# Substitutions in a minibinder against a Streptomyces LysM repeat protein

The target is a LysM repeat protein from Streptomyces.

Target sequence: MTTNTANITHYTVKSGDTLTAIAARFGTTVEQLVKWNNIPNPDLIKVGQQLIVARADSPQETRYTGPVR

Starting binder sequence: MSSLELRYYLRAVRLLKEAKKIRSEKEFRRTSIRIYMNLHKIMGDSPYVNNFLDWIEDVDDISEKQKKAIIETVEKWLKDLAS

Modelled complex:
Amino acid sequence: MTTNTANITHYTVKSGDTLTAIAARFGTTVEQLVKWNNIPNPDLIKVGQQLIVARADSPQETRYTGPVR
Amino acid sequence: MSSLELRYYLRAVRLLKEAKKIRSEKEFRRTSIRIYMNLHKIMGDSPYVNNFLDWIEDVDDISEKQKKAIIETVEKWLKDLAS
Repeated sequence: MTTNTANITHYTVKSGDTLTAIAARFGTTVEQLVKWNNIPNPDLIKVGQQLIVARADSPQETRYTGPVR
Repeated sequence: MSSLELRYYLRAVRLLKEAKKIRSEKEFRRTSIRIYMNLHKIMGDSPYVNNFLDWIEDVDDISEKQKKAIIETVEKWLKDLAS
């Protein structure tokens, strides 16, 4: 398994997309998507909007908030 | 918060209460923009506020789900500013 924590990928919102589905597709979270893209509310996206959907493969970066160790 | 910022805040609160009663999509959009312009005066260069202004200017229709999202977002920002 190649670890790739620095790749930045863009995705254009299509009709019927949700941030939940996009997050699942790209292995990230809705919370991360809204932070990367300055989205004030997940329900306020539009078709044609460009989103940063960078891949993050670190288990600690996406699984937990706060101290775990 | 300064006294000038408080005036913008209270105006945004009044406009939000009006927005919740508005049935016309056109009037809701107009009132929402006025709310965000007042919030912009307090919050400054917030990329989240700027993203909303870009979105609201481009969207053709505002669904009931989106109207709820707009109101909830404004309520959250007002609560944060009041604390």

All structures and effects on binding described here are computed predictions, not measurements.

## Design 1

Problem: The starting binder is the first reference. Its Pro47 touches target Asn38, and its Tyr48 covers target Asn38, Ile39 and Pro40. Consider Pro47Tyr+Tyr48Val. Does it raise, lower or preserve predicted binding?

Solution: It lowers it, and the reference stays. The variant cannot be placed reliably on the target. Valine may cover too little of this target loop, though either substitution could be responsible.

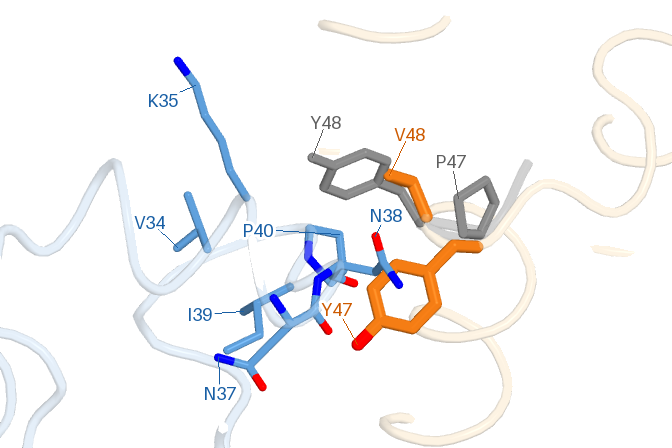
Pro47Tyr+Tyr48Val laid onto the reference pose, with old side chains gray, new ones orange, and target Val34, Lys35 and Asn37 to Pro40 blue. Only one of the repeated predictions is pictured each time, with dashes for its possible hydrogen bonds; a bond that most other predictions lack is treated as absent in the text.

## Design 2

Problem: Binder Lys65 forms a salt bridge with target Asp43, while binder Thr73 touches target Pro40 and hydrogen-bonds to Asn41. How does Lys65Ile+Thr73Ala affect the computed favourability of binding?

Solution: It goes down, so the pair is dropped. No dependable pose emerges. Isoleucine cannot form the salt bridge, a plausible cost that cannot be separated here from shrinking residue 73.

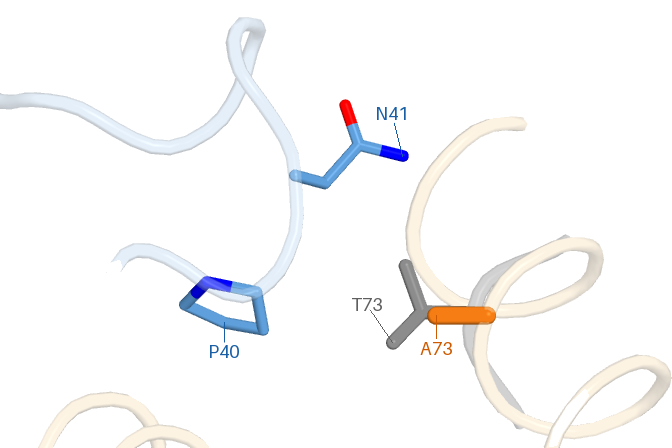
Thr73Ala laid onto the reference pose, beside target Pro40 and Asn41.

## Design 3

Problem: Lys65Tyr changes only the binder lysine paired with target Asp43. Does it improve predicted binding?

Solution: No, it makes it worse, and Lys65 stays. The variant's placement is uncertain, but the likely cause is that neutral tyrosine cannot complement the aspartate's negative charge.

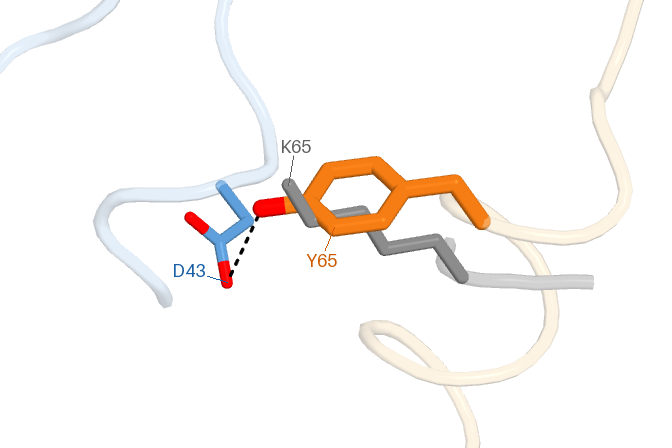
Lys65Tyr beside target Asp43.

## Design 4

Problem: In binder helix 3, Trp55 lies against target Leu44, Ile45 and Lys46, and binder Asp58 forms a salt bridge with that lysine. Would Trp55Phe+Asp58Glu make modelled binding worse or better?

Solution: Better, and this becomes the reference. Phe55 touches the same target residues, and Glu58 keeps the salt bridge. A smaller ring or a longer acidic side chain may fit more comfortably, but the contacts do not show which matters.

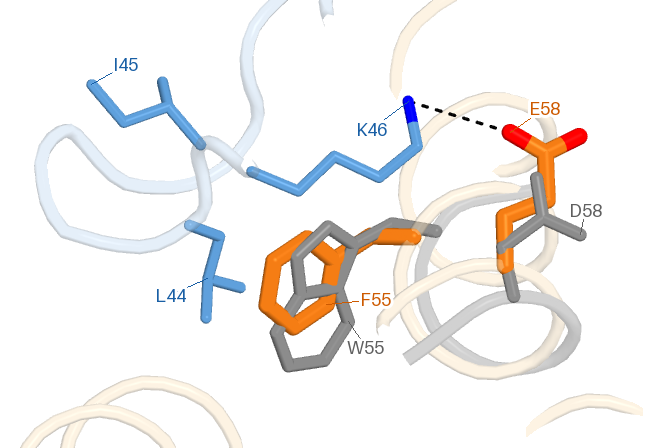
Trp55Phe+Asp58Glu with target Leu44, Ile45 and Lys46.

## Design 5

Problem: In binder helix 4, Ile70 rests against target Leu44, while binder Glu72 only grazes target Asn41. Does the Ile70Met+Glu72Phe variant enhance predicted binding?

Solution: No, it reduces it greatly and is discarded, with no reliable pose. Flexible methionine may support the leucine less well, or phenylalanine may be poorly suited to the edge of the interface.

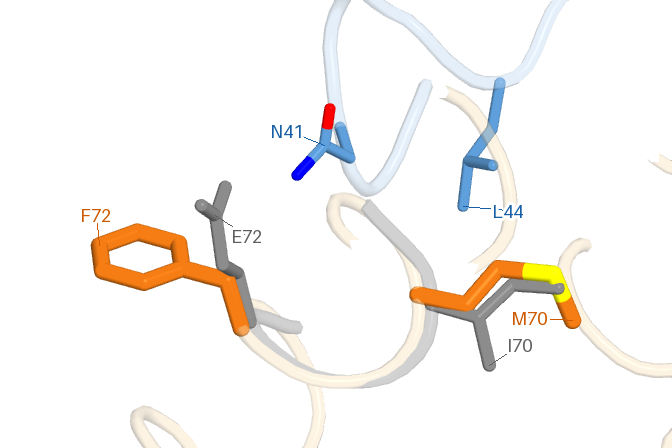
Ile70Met+Glu72Phe laid onto the reference pose, near target Asn41 and Leu44.

## Design 6

Problem: Binder Phe52 meets target Pro40, and binder Phe55 spans target Leu44 to Lys46. Consider Phe52Leu+Phe55Leu. Does it raise, lower or preserve computed binding?

Solution: It lowers it sharply, so both rings stay. The new contacts cannot be established. Since leucine is also nonpolar, the result suggests that at least one position needs the size or flat shape of a ring.

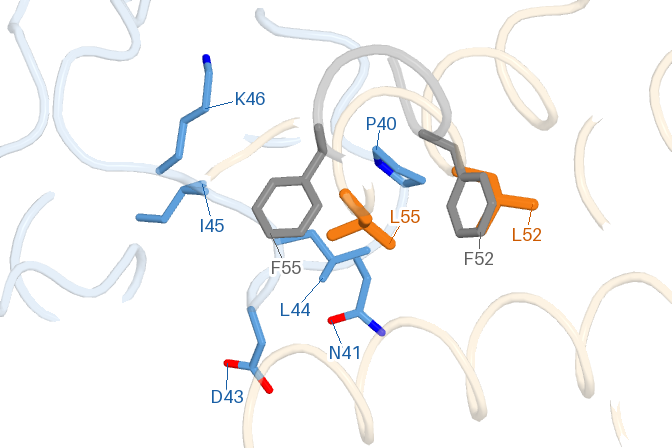
Phe52Leu+Phe55Leu laid onto the reference pose, with target Pro40, Asn41 and Asp43 to Lys46.

## Design 7

Problem: Binder Asn51, in helix 3, hydrogen-bonds to the backbone of target Asn37 and Asn38. How is the predicted favourability of binding affected by Asn51Thr?

Solution: It goes up, giving a new reference. Thr51 gives up the bond to target Asn37, keeps the one to Asn38, and nestles against Asn38 and Pro40. Threonine probably suits this spot because it offers both a hydroxyl for the backbone and a methyl group for nonpolar contact.

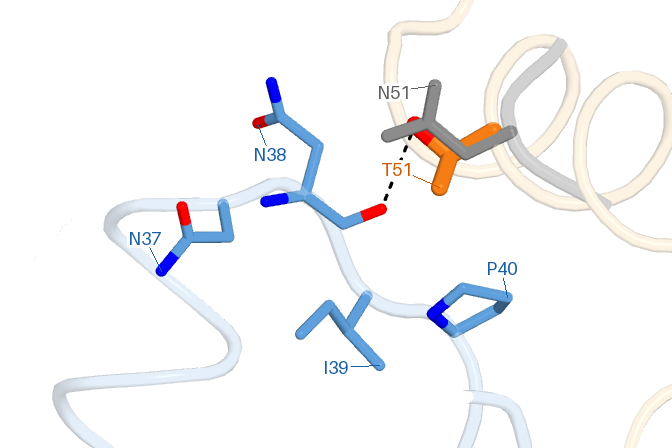
Asn51Thr with target Asn37, Asn38, Ile39 and Pro40.

## Design 8

Problem: Ile70Val trims a binder side chain that touches target Leu44. Does it improve modelled binding?

Solution: No, it is roughly neutral, and the reference keeps Ile70. Valine still reaches target Leu44, although binder Phe52 loses contact with target Pro40. A smaller branched side chain appears sufficient here.

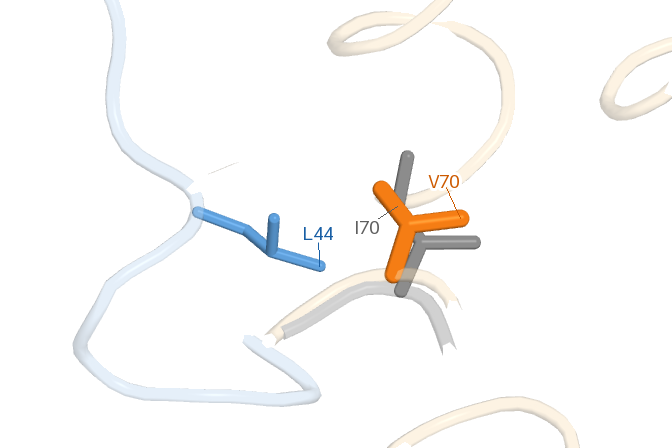
Ile70Val beside target Leu44.

## Design 9

Problem: Binder Phe52 touches target Pro40 and Leu44 in the reference, and binder Phe55 lies along target Leu44 to Lys46. Would Phe52Met+Phe55Tyr make predicted binding worse or better?

Solution: Far worse, and the reference stands. No trustworthy arrangement of the complex is found. Losing the ring at 52 may loosen the packing, or the added hydroxyl at 55 may be hard to accommodate.

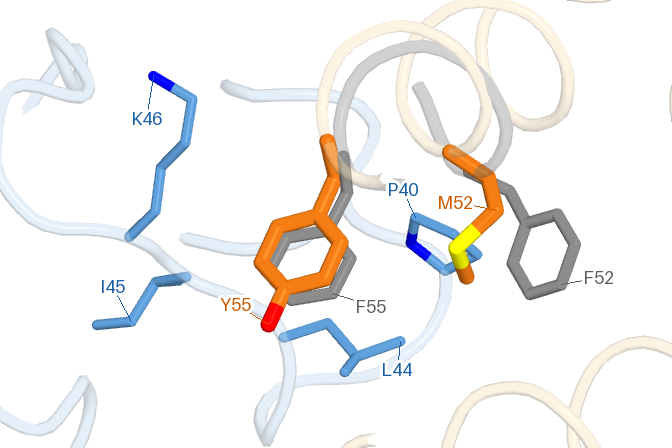
Phe52Met+Phe55Tyr with target Pro40, Leu44, Ile45 and Lys46.

## Design 10

Problem: Binder Pro47 contacts target Asn38, and Val59, in a binder loop, contacts target Lys46. Does the Pro47Glu+Val59Ile variant enhance computed binding?

Solution: No, it reduces it severely and is set aside, with its pose unresolved. Both designs that replace Pro47 fare poorly, hinting that its rigid ring is useful, but neither changes it alone.

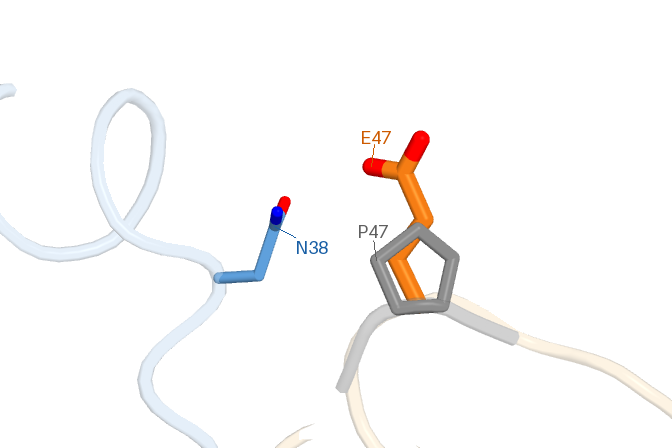
Pro47Glu beside target Asn38.

## Design 11

Problem: Binder Tyr48 covers target Asn38 to Pro40, and binder Phe52 touches target Pro40 and Leu44. Consider Tyr48Val+Phe52Met. Does it raise, lower or preserve predicted binding?

Solution: It lowers it greatly, and neither substitution is kept. Met52 retains both partners, but Val48 reaches only target Asn38. Reduced coverage of target Ile39 and Pro40 is a likely cost, though methionine may contribute too.

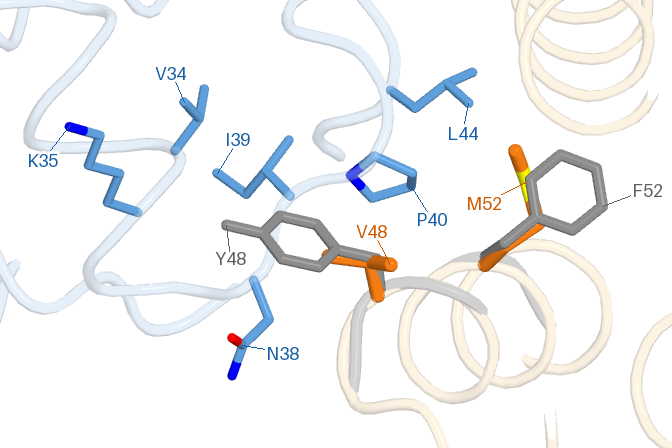
Tyr48Val+Phe52Met with target Val34, Lys35, Asn38 to Pro40 and Leu44.

## Design 12

Problem: Binder Phe55 sits against target Leu44 to Lys46, and binder Lys65 pairs with target Asp43. How does Phe55Tyr+Lys65Met affect the modelled favourability of binding?

Solution: It goes down steeply, leaving the reference unchanged. The complex is too uncertain to read contacts from. Methionine resembles lysine in shape but lacks its charge, which again points to the salt bridge, although tyrosine at 55 also features in the large loss of design 9.

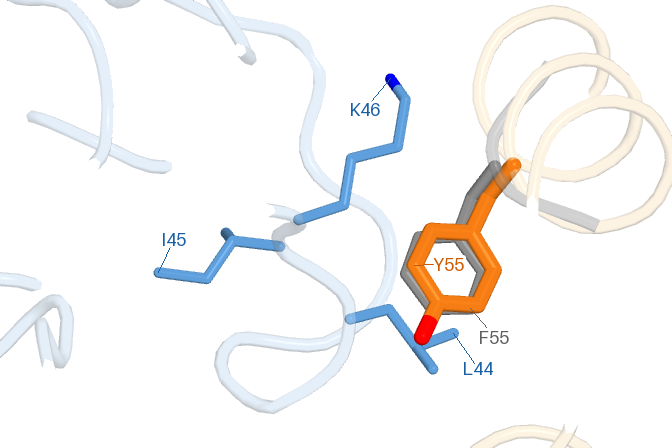
Phe55Tyr with target Leu44, Ile45 and Lys46.

## Design 13

Problem: Binder Glu72 lightly brushes target Asn41, and binder Trp77 leans on target Pro40. Does Glu72Lys+Trp77Arg improve predicted binding?

Solution: No, it makes it much worse and is rejected. The binder finds no well-defined position. Aromatic rings pack well against proline, so losing tryptophan may hurt, as may the shift toward positive charge on helix 4.

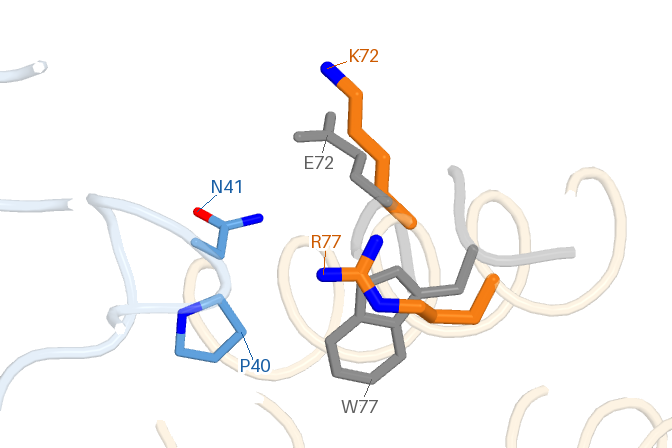
Glu72Lys+Trp77Arg with target Pro40 and Asn41.

## Design 14

Problem: Neither Val49, in binder helix 3, nor Ser83, at the binder's end, makes lasting contact with the target. Would Val49Leu+Ser83Gln make computed binding worse or better?

Solution: Better, and both substitutions enter the reference. The new residues also lack consistent target contacts, so the interface does not explain the gain. An indirect effect on the binder's own packing is possible.

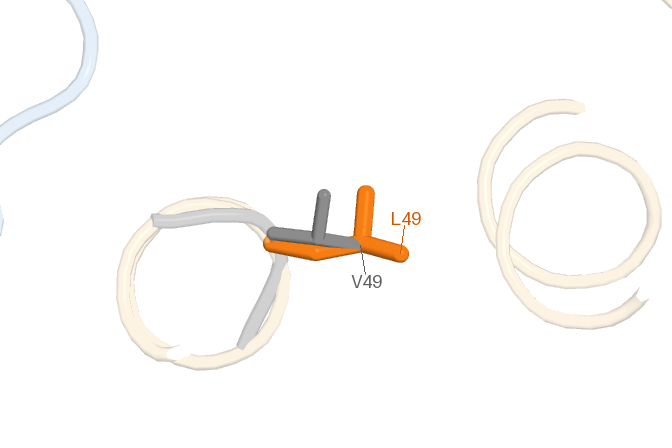
Val49Leu, with no target residue close enough to draw.

## Design 15

Problem: Binder Phe52 now touches target Pro40, and binder Lys65 lies against target Asp43 in a salt bridge. Does the Phe52Ile+Lys65Arg variant enhance predicted binding?

Solution: No, it reduces it greatly and is not carried forward. Yet Ile52 touches target Pro40 and Leu44, Arg65 keeps the salt bridge, and binder Gln66 gains contact with target Leu44. These contacts do not account for the loss, so exact side-chain shape may matter at either position.

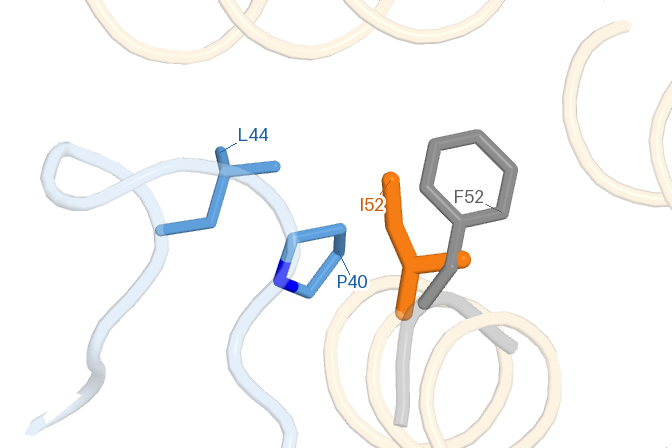
Phe52Ile with target Pro40 and Leu44.

## Design 16

Problem: Binder Tyr48 spans target Asn38 to Pro40, and binder Phe55 spans target Leu44 to Lys46. Consider Tyr48Val+Phe55Trp. Does it raise, lower or preserve modelled binding?

Solution: It lowers it, and the reference holds. Trp55 keeps the same partners and adds a hydrogen bond to the backbone of target Ile45, but Val48 touches only target Pro40. Binder Gln66 gains contact with target Leu44, while binder Lys65 loses its packing against target Asp43. As in design 11, valine seems too small to replace tyrosine, though the return to tryptophan may also cost something.

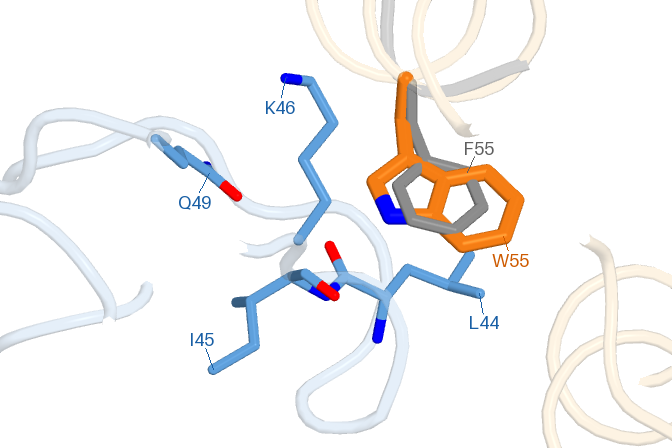
Phe55Trp with target Leu44, Ile45, Lys46 and Gln49.

## Design 17

Problem: Binder Thr73 touches target Pro40 and hydrogen-bonds to target Asn41. How is the predicted favourability of binding affected by Thr73Val?

Solution: It is essentially unaffected, and Thr73 stays. Valine packs against both target residues without the hydrogen bond. Binder Ala69 also trades its backbone hydrogen bond to target Asn41 for packing, and binder Gln66 gains contact with target Leu44. The added packing may offset the lost bonds, or those bonds may contribute little.

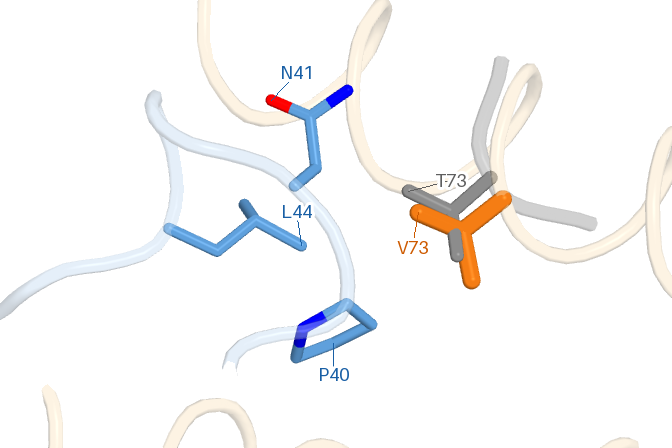
Thr73Val with target Pro40, Asn41 and Leu44.

## Design 18

Problem: Binder Phe55 covers target Leu44 to Lys46, and binder Gln66 hydrogen-bonds to the backbone of target Ile45. Does Phe55Ile+Gln66Leu improve computed binding?

Solution: No, it makes it far worse, and the reference is retained. No credible pose results. The pair removes a ring and a hydrogen-bonding amide that face the same stretch of target, and either loss could explain the drop.

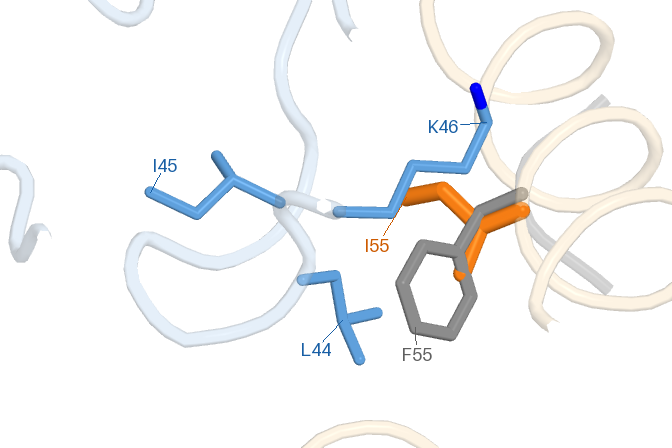
Phe55Ile laid onto the reference pose, with target Leu44, Ile45 and Lys46.

## What the predictions favour

The best overall is design 14, which carries Val49Leu+Asn51Thr+Trp55Phe+Asp58Glu+Ser83Gln. It is predicted to bind far better than the starting binder, with a confidently modelled interface.

Final binder sequence: MSSLELRYYLRAVRLLKEAKKIRSEKEFRRTSIRIYMNLHKIMGDSPYLNTFLDFIEEVDDISEKQKKAIIETVEKWLKDLAQ

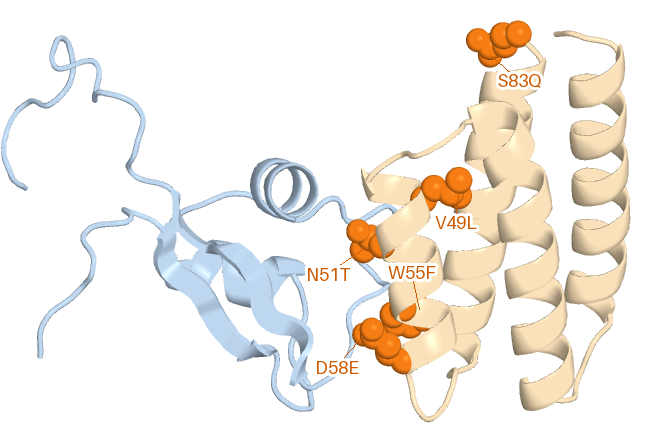
The whole final complex, with the target pale blue, the binder pale orange and side chains that differ from the start as orange spheres.

The predictions favour a binder whose helices 3 and 4 cover the target loop from Asn38 to Lys46. Aromatic side chains supply much of the packing: binder Tyr48, Phe52 and Trp77 gather around target Pro40, and binder Phe55 lies along target Leu44 to Lys46. At binder position 51, threonine combines a hydrogen bond to the target backbone with nonpolar contact, and it is the only gain traced to a single substitution.

Complementary charges are also favoured, with binder Lys65 facing target Asp43 and binder Glu58 facing target Lys46. There is some latitude among branched side chains, since binder position 70 accepts isoleucine or valine and position 73 accepts threonine or valine.

The predictions argue against removing the charge at binder position 65, replacing the interface rings with non-aromatic side chains, putting tyrosine at 55, or replacing Pro47 or Gln66. Apart from Lys65Tyr, these warnings rest on paired substitutions, so the share of each position remains uncertain.